# Mutating a minibinder against an HTH arsR-type protein

The target is an HTH arsR-type domain-containing protein from Actinomycetota.

Target sequence: MFRALGDPVRLRLMSMIASVPEICVCDLTPEFALSGPTISHHLKVLRDAGLVESDRRGTWVWYRVRADAFRQLGALLHIPAPTEASA

Starting minibinder: SKKKIKKKIKFYKEQIKDLKDLMPAYKKVFKSLKKEIKEAKKKGKTKRPKKVKKALKALNKLFSLAALKRLKKYYKKIVKELKKLL

In silico complex, binder last:
């Protein structure tokens, strides 16, 4: 899991995917000065590490953070609870 | 068994190495995202800084440099204790 995140491109991809419920690869690729195949390789590394999951919707592949990966990272790193708790 | 203990030591040593590599990657992405927010605001843009702020918030929700350092030290302690069992 941590090995897959030890790269600035993959870590930025992870941050972008984690920032929304789901995101199309079409919105990820333009954020980088890298080829589409290069971005697809990085996304495969994240998927194979169990950090993200994907599904194809017609022409485009959509990505999301796996809920169990998010919980595991939070438990290991003691990430603070969401701020909504005060409501 | 000593075989299981050695396997656990190897696992935690690999995690320590991966956490060591993650720290510079985190610093680079954090700095880059903050710079992008600053530059977009100078250009008077509103949608781009909001999008980048969401990514920065997600990065910080997943990690902090302090948390990564603490976990690395914790794993080093585990390896030390496991070696006593050999």

All structures and binding outcomes here are computed predictions, not measurements.

## 1. D18Y/K28M/F63R/R70Y

Note on D18Y/K28M/F63R/R70Y: predicted affinity weakens sharply, and the starting sequence remains the working design. No reliable complex emerges, so any explanation rests on the old contacts. Binder F63, in the loop between helices 2 and 3, sits against target L5, L11, L73 and L77, a nonpolar patch likely to suit arginine poorly. D18Y also removes the acid that pairs with target R3.

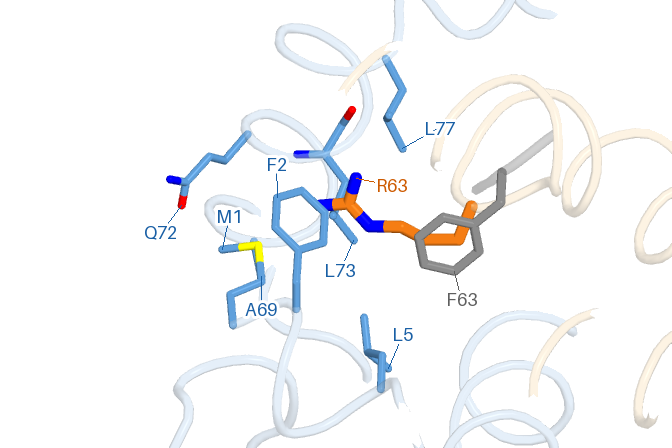
F63R, laid onto the earlier pose near target L5, L73 and L77, with the old side chain gray, the new one orange and target residues blue. In every panel, a dashed line is a polar contact in that particular model; the text counts only contacts that most of the models share.

## 2. A25I/A55H

A25I/A55H helps binding in the model and becomes the working design. In helix 1, isoleucine covers the same target G6, D7 and P8 as alanine did. In helix 2, histidine keeps target M16 and also reaches S15. Binder Y26 and L33 pick up target L11 and R12 as L22 and V29 let go of them. Either mutation could be responsible.

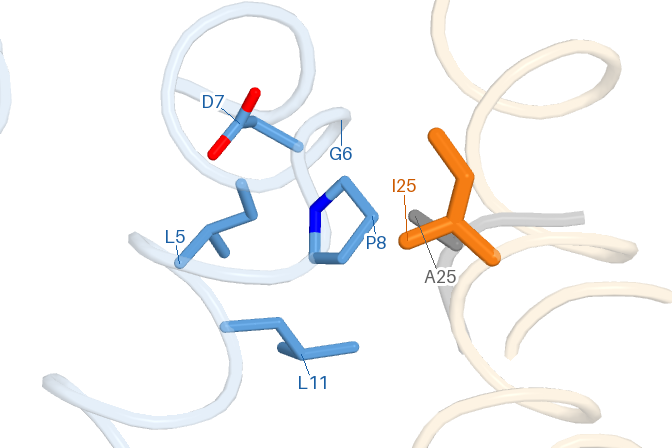
A25I beside target G6, D7 and P8.

## 3. L71E/Y75W

The complex bearing L71E/Y75W is likely looser than with the working design, so both mutations are dropped. Binder L71, in helix 3, lies against target F2 and L77, whereas glutamate keeps only L77. A charge probably substitutes poorly for leucine beside that aromatic ring. Tryptophan at 75 only grazes target L76, as tyrosine did.

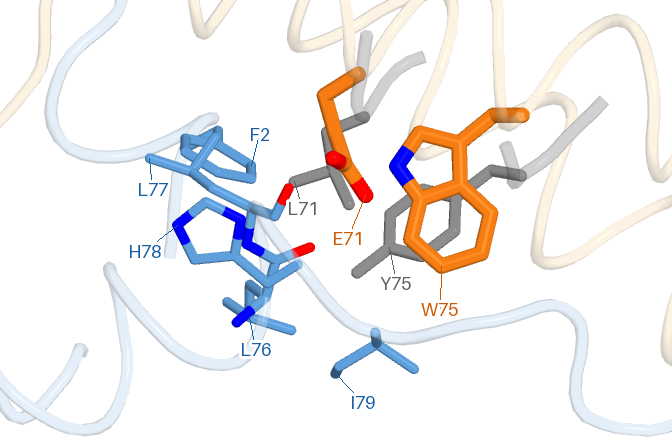
L71E and Y75W near target F2, L76 and L77.

## 4. L33I/E36L/K54G/Y74W

Predicted affinity for L33I/E36L/K54G/Y74W stays about the same, and the working design is unchanged. Isoleucine at 33 still rests on target R12. E36L gives up a salt bridge to R12 but also removes a negative charge close to target E31, effects that may offset each other. Position 54 remains marginal, and Y74W loses target I79.

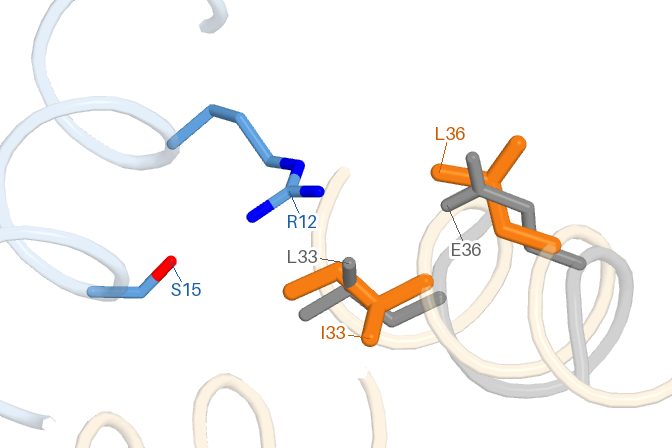
L33I and E36L beside target R12 and S15.

## 5. K8E/I25A/H55N/S64P

Note on K8E/I25A/H55N/S64P: computed affinity weakens, and the set is discarded. Alanine at 25 retains target G6, D7 and P8, while asparagine at 55 retains S15 and M16 and adds a hydrogen bond to S19. Positions 8 and 64 have little or no contact. Binder Y26 and L59 both lose target L11, which may matter, but the mutated residues' own contacts do not explain the decline.

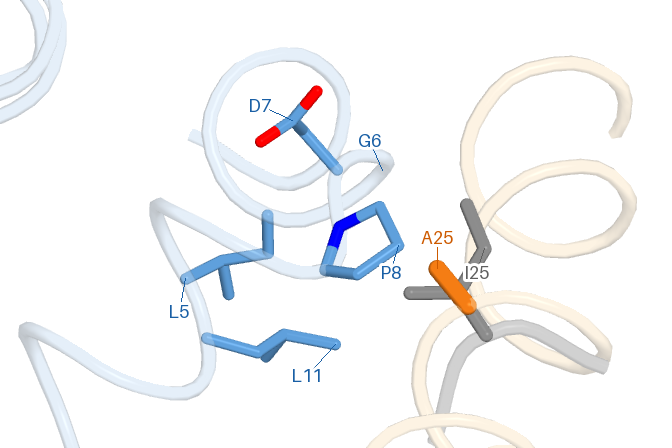
I25A against target G6, D7 and P8.

## 6. I25A/L33F/L62H/A67G

I25A/L33F/L62H/A67G helps modelled binding, and all four mutations enter the working design. Phenylalanine at 33 spans target R12 and S15, where leucine reached only R12. With alanine back at 25, binder L22, K28 and V29 regain target L11, P8 and R12, respectively.

Histidine at 62 keeps target F70 but gives up M14 and A18, and glycine at 67 withdraws from L77. Better seating of helix 1 may outweigh these losses, although I25A also appears in design 5 and cannot take the credit alone.

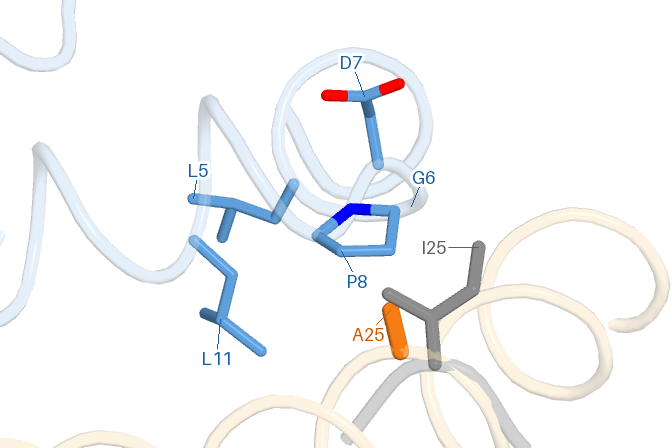
I25A next to target G6, P8 and L11.

## 7. R70G/L71S/Y74K/K77A

With R70G/L71S/Y74K/K77A, the complex is likely looser, and the working design stands. Binder R70 had hydrogen-bonded to the backbone of target L77 and touched P80; glycine does neither. Serine at 71 bonds to that backbone but loses target F2 and L76, while Y74K slips off I79. The polar bond apparently cannot replace helix 3's nonpolar packing, and glycine may also destabilize the helix.

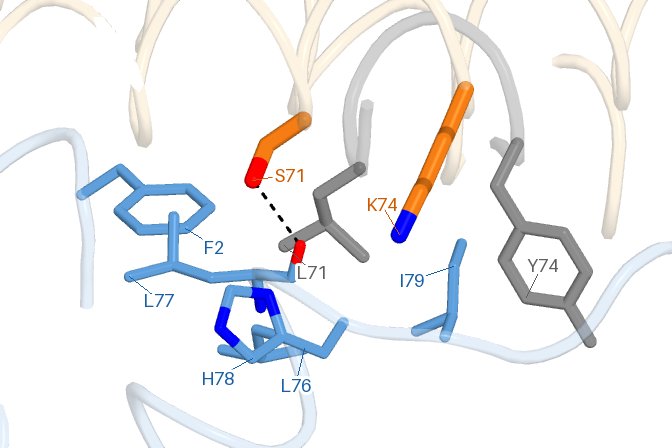
L71S and Y74K near target F2, L76, L77 and I79.

## 8. L19T/V29M

Predicted affinity for L19T/V29M falls steeply, so neither is kept. Binder V29 fits among target P8, L11 and R12, but methionine holds only L11, suggesting that a long chain fits this spot badly. Threonine at 19 still meets target F2, though with less nonpolar surface. Binder L59 also loses target L11.

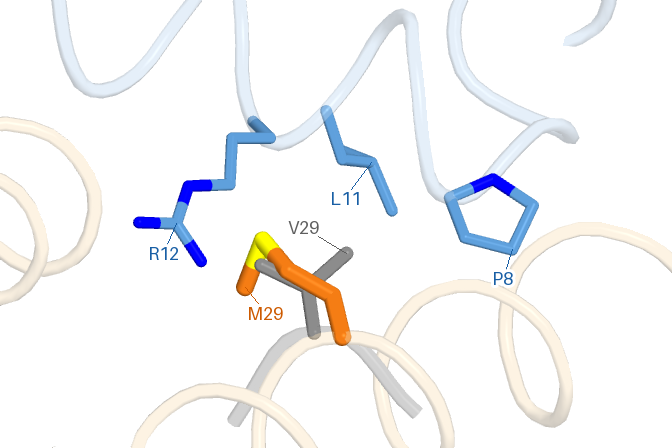
V29M among target P8, L11 and R12.

## 9. L19V/F33N/E36D/Y75D

Note on L19V/F33N/E36D/Y75D: expected affinity is much weaker, and the set is dropped. Asparagine at 33 loses target S15 and only brushes R12, plausibly because it lacks the ring's broad surface. Valine at 19 keeps target F2, aspartate at 36 keeps the R12 salt bridge, and position 75 loses only faint contacts. Binder L59 and F63 both come off target L11, so the disturbance extends beyond helix 1.

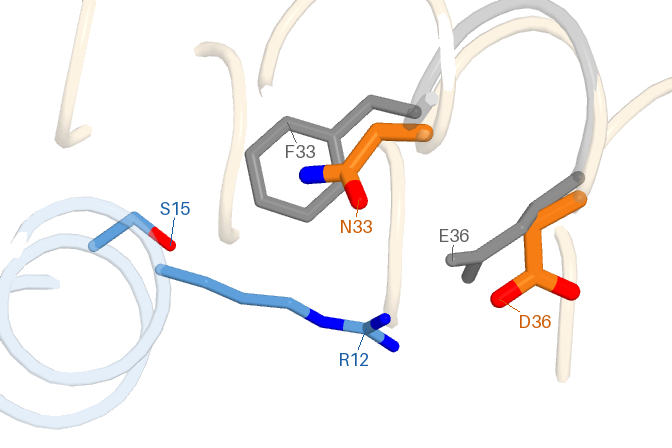
F33N and E36D beside target R12 and S15.

## 10. V29I/F33Y

V29I/F33Y hurts binding in the model, leaving the working design in place. Isoleucine at 29 keeps target P8 and R12 but loses L11, as does binder L22. Tyrosine at 33 stays on target R12 and swaps packing against S15 for a hydrogen bond. The added bulk at either site may nudge helix 1 away from target L11.

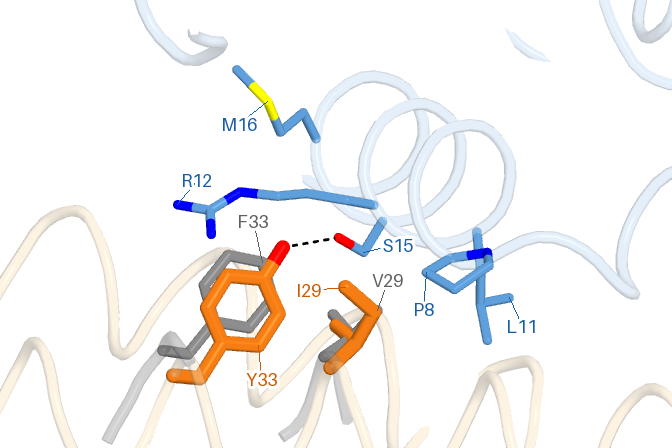
V29I and F33Y near target P8, L11, R12 and S15.

## 11. K51H/L59S/G67P/R70F

The complex bearing K51H/L59S/G67P/R70F is likely far looser, and the mutations are discarded. No pose can be trusted. In the working design, binder K51 pairs with target E31, L59 covers L11, and R70 bonds to the L77 backbone. The replacements are poorly equipped for these roles, and proline could distort helix 3, but the causes cannot be separated.

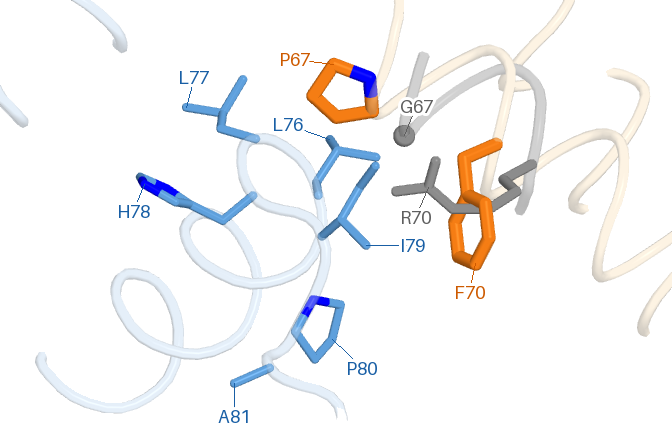
R70F and G67P near target L77, H78 and P80.

## 12. V29I/S32A/F33L/A58Q

Predicted affinity for V29I/S32A/F33L/A58Q goes down, and nothing carries forward. This time isoleucine at 29 retains target P8, L11 and R12, so loss of L11 cannot explain both V29I results. F33L loses target S15, S32A removes a light touch on R12, and glutamine at 58 keeps alanine's contacts with S15, A18 and S19. These modest changes leave the cause unclear.

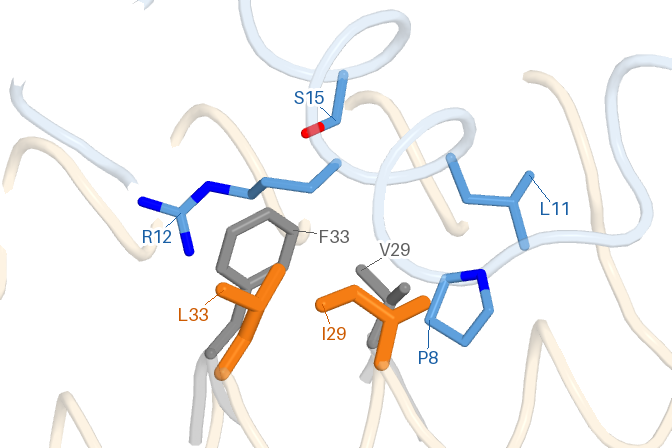
V29I and F33L beside target P8, L11, R12 and S15.

## 13. E14F/L22E/A25P/F63L

Note on E14F/L22E/A25P/F63L: computed affinity weakens greatly, so the working design stays. The model finds no dependable binding arrangement. L22E puts a charge where leucine met target L5 and L11, and A25P risks kinking helix 1 over G6, D7 and P8. F63L shrinks the side chain that spanned target L5, L11, M14, F70 and L73. Any of these could be costly.

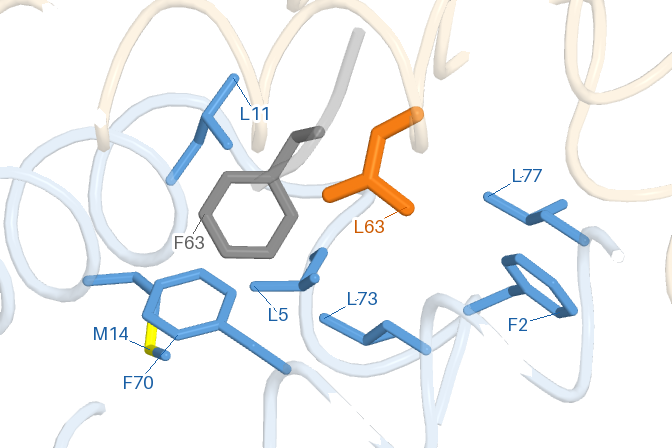
F63L among target L5, L11, M14, F70 and L73.

## 14. A58Y/G67A

A58Y/G67A badly hurts modelled binding and is set aside. Alanine at 58 sits close against target S15, A18 and S19. Tyrosine loses S15, and binder F63 pulls away from target M14 and F70, suggesting that the large ring displaces helix 2. Renewed packing of position 67 on target L77 and new hydrogen bonds from binder K54 and H55 to target S19 do not compensate.

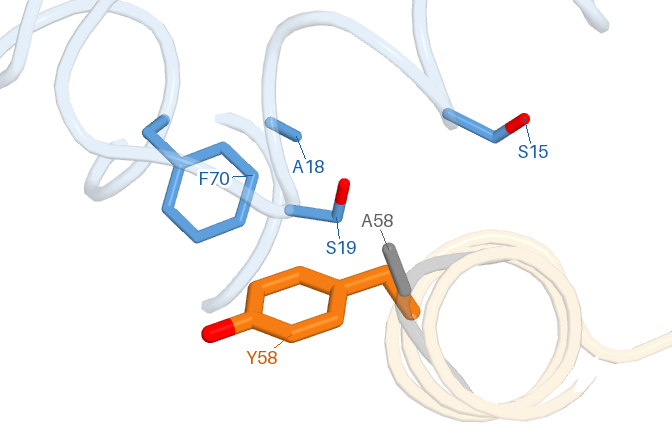
A58Y against target S15, A18 and S19.

## 15. P24K/K54R/S64P/E81R

The complex bearing P24K/K54R/S64P/E81R is likely tighter, making this the working design. Arginine at 54 settles onto target S19, which lysine only skimmed. Proline at 64 lies against target L77 and H78, where serine only brushed L77, and may stiffen the loop. Positions 24 and 81 make no lasting target contact, though removing a proline could steady helix 1. No mutation is isolated, and S64P fared worse in design 5's combination.

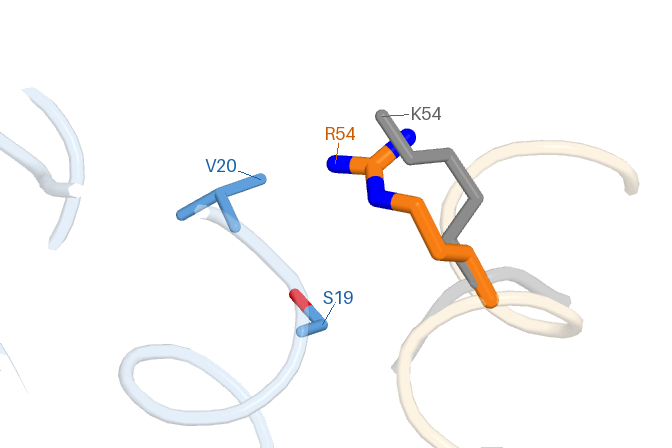
K54R beside target S19 and V20.

## 16. A25E/F33I/R48F/R54I

Predicted affinity for A25E/F33I/R48F/R54I drops sharply, and the set is rejected. Glutamate at 25 loses target L11 and brings a negative charge beside D7, a probable mismatch. F33I loses target S15, R48F removes a salt bridge to E31, and R54I retreats from S19. Binder K28 also releases target P8, and V29 and S32 release R12, consistent with helix 1 lifting away.

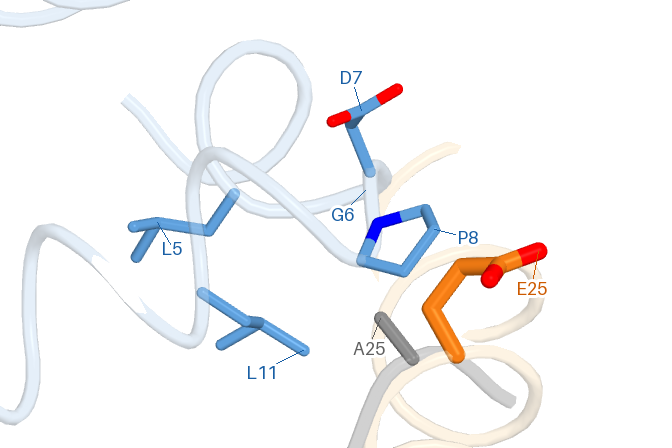
A25E near target G6, D7, P8 and L11.

## 17. K2R/F33L/K51F/R70K

Note on K2R/F33L/K51F/R70K: expected affinity is essentially unchanged, and the working design is retained. Leucine at 33 keeps target R12 but loses S15, while phenylalanine at 51 trades the E31 salt bridge for packing on the same residue. Binder positions 2 and 70 have no stable contact before or after. Neither the ring at 33 nor the charge at 51 appears essential here.

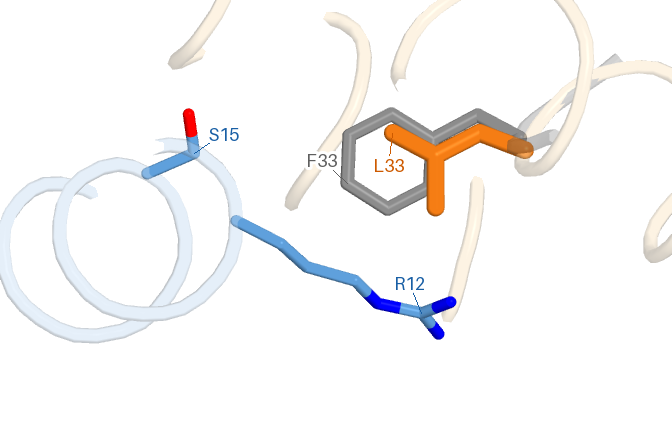
F33L beside target R12 and S15.

## 18. V29A/R54M/L59F/F63Y

V29A/R54M/L59F/F63Y strongly hurts predicted binding and is not adopted. Alanine at 29 reaches target P8 but no longer L11 or R12, and methionine at 54 only grazes S19. Phenylalanine at 59 keeps target L11 and adds S15. Tyrosine at 63 loses target F70 and carries a hydroxyl into a nonpolar patch. Underfilling position 29 while crowding 59 and 63 is a plausible explanation.

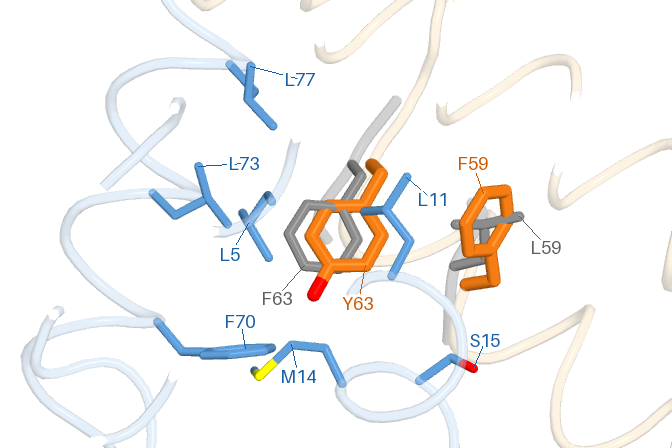
F63Y and L59F near target L5, L11, M14, S15 and F70.

## What the predictions favor

Design 15 is the best overall, with a confidently modelled interface and much stronger predicted binding than the start. It carries P24K/L33F/K54R/A55H/L62H/S64P/G67/E81R, where G67 comes from the A67G mutation.

Final sequence: SKKKIKKKIKFYKEQIKDLKDLMKAYKKVFKSFKKEIKEAKKKGKTKRPKKVKRHLKALNKHFPLAGLKRLKKYYKKIVKRLKKLL

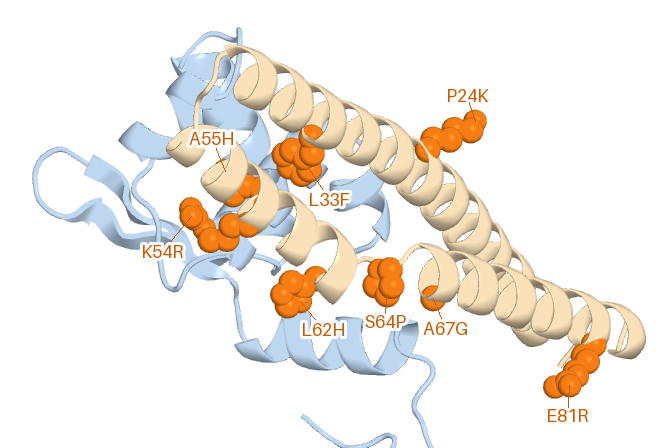
The final complex, with the target pale blue, the binder pale orange and side chains that differ from the start shown as orange spheres.

The predictions favor nonpolar coverage of the target's F2, L5, L11, M14, F70, L73 and L77. Binder F63 spans much of this surface, supported by leucines at 19, 22, 59, 68 and 71. Because the mutations come in groups, preferences at individual positions remain inferences.

Size appears to matter along helices 1 and 2. Binder position 25 accepts alanine or isoleucine over target G6, D7 and P8. Position 29 favors valine, with methionine, isoleucine and alanine appearing only in designs predicted to bind less well. Position 33 suits a substantial nonpolar residue against target R12, and position 58 favors alanine beside A18 and S19.

Around this core, the best design places R54 on target S19, H55 on M16, and P64 on L77 and H78. Binder D18 pairs with target R3, E36 with R12, and R48 and K51 with E31, although the bridges from 36 and 51 can be lost with little predicted change.

The models argue against charges at binder positions 22, 25, 63 and 71, small polar residues at 33, 59 and 71, bulk at 58, and new prolines within the contacting helices. Added hydrogen bonds repeatedly fail to raise predicted affinity when nonpolar packing is lost alongside them.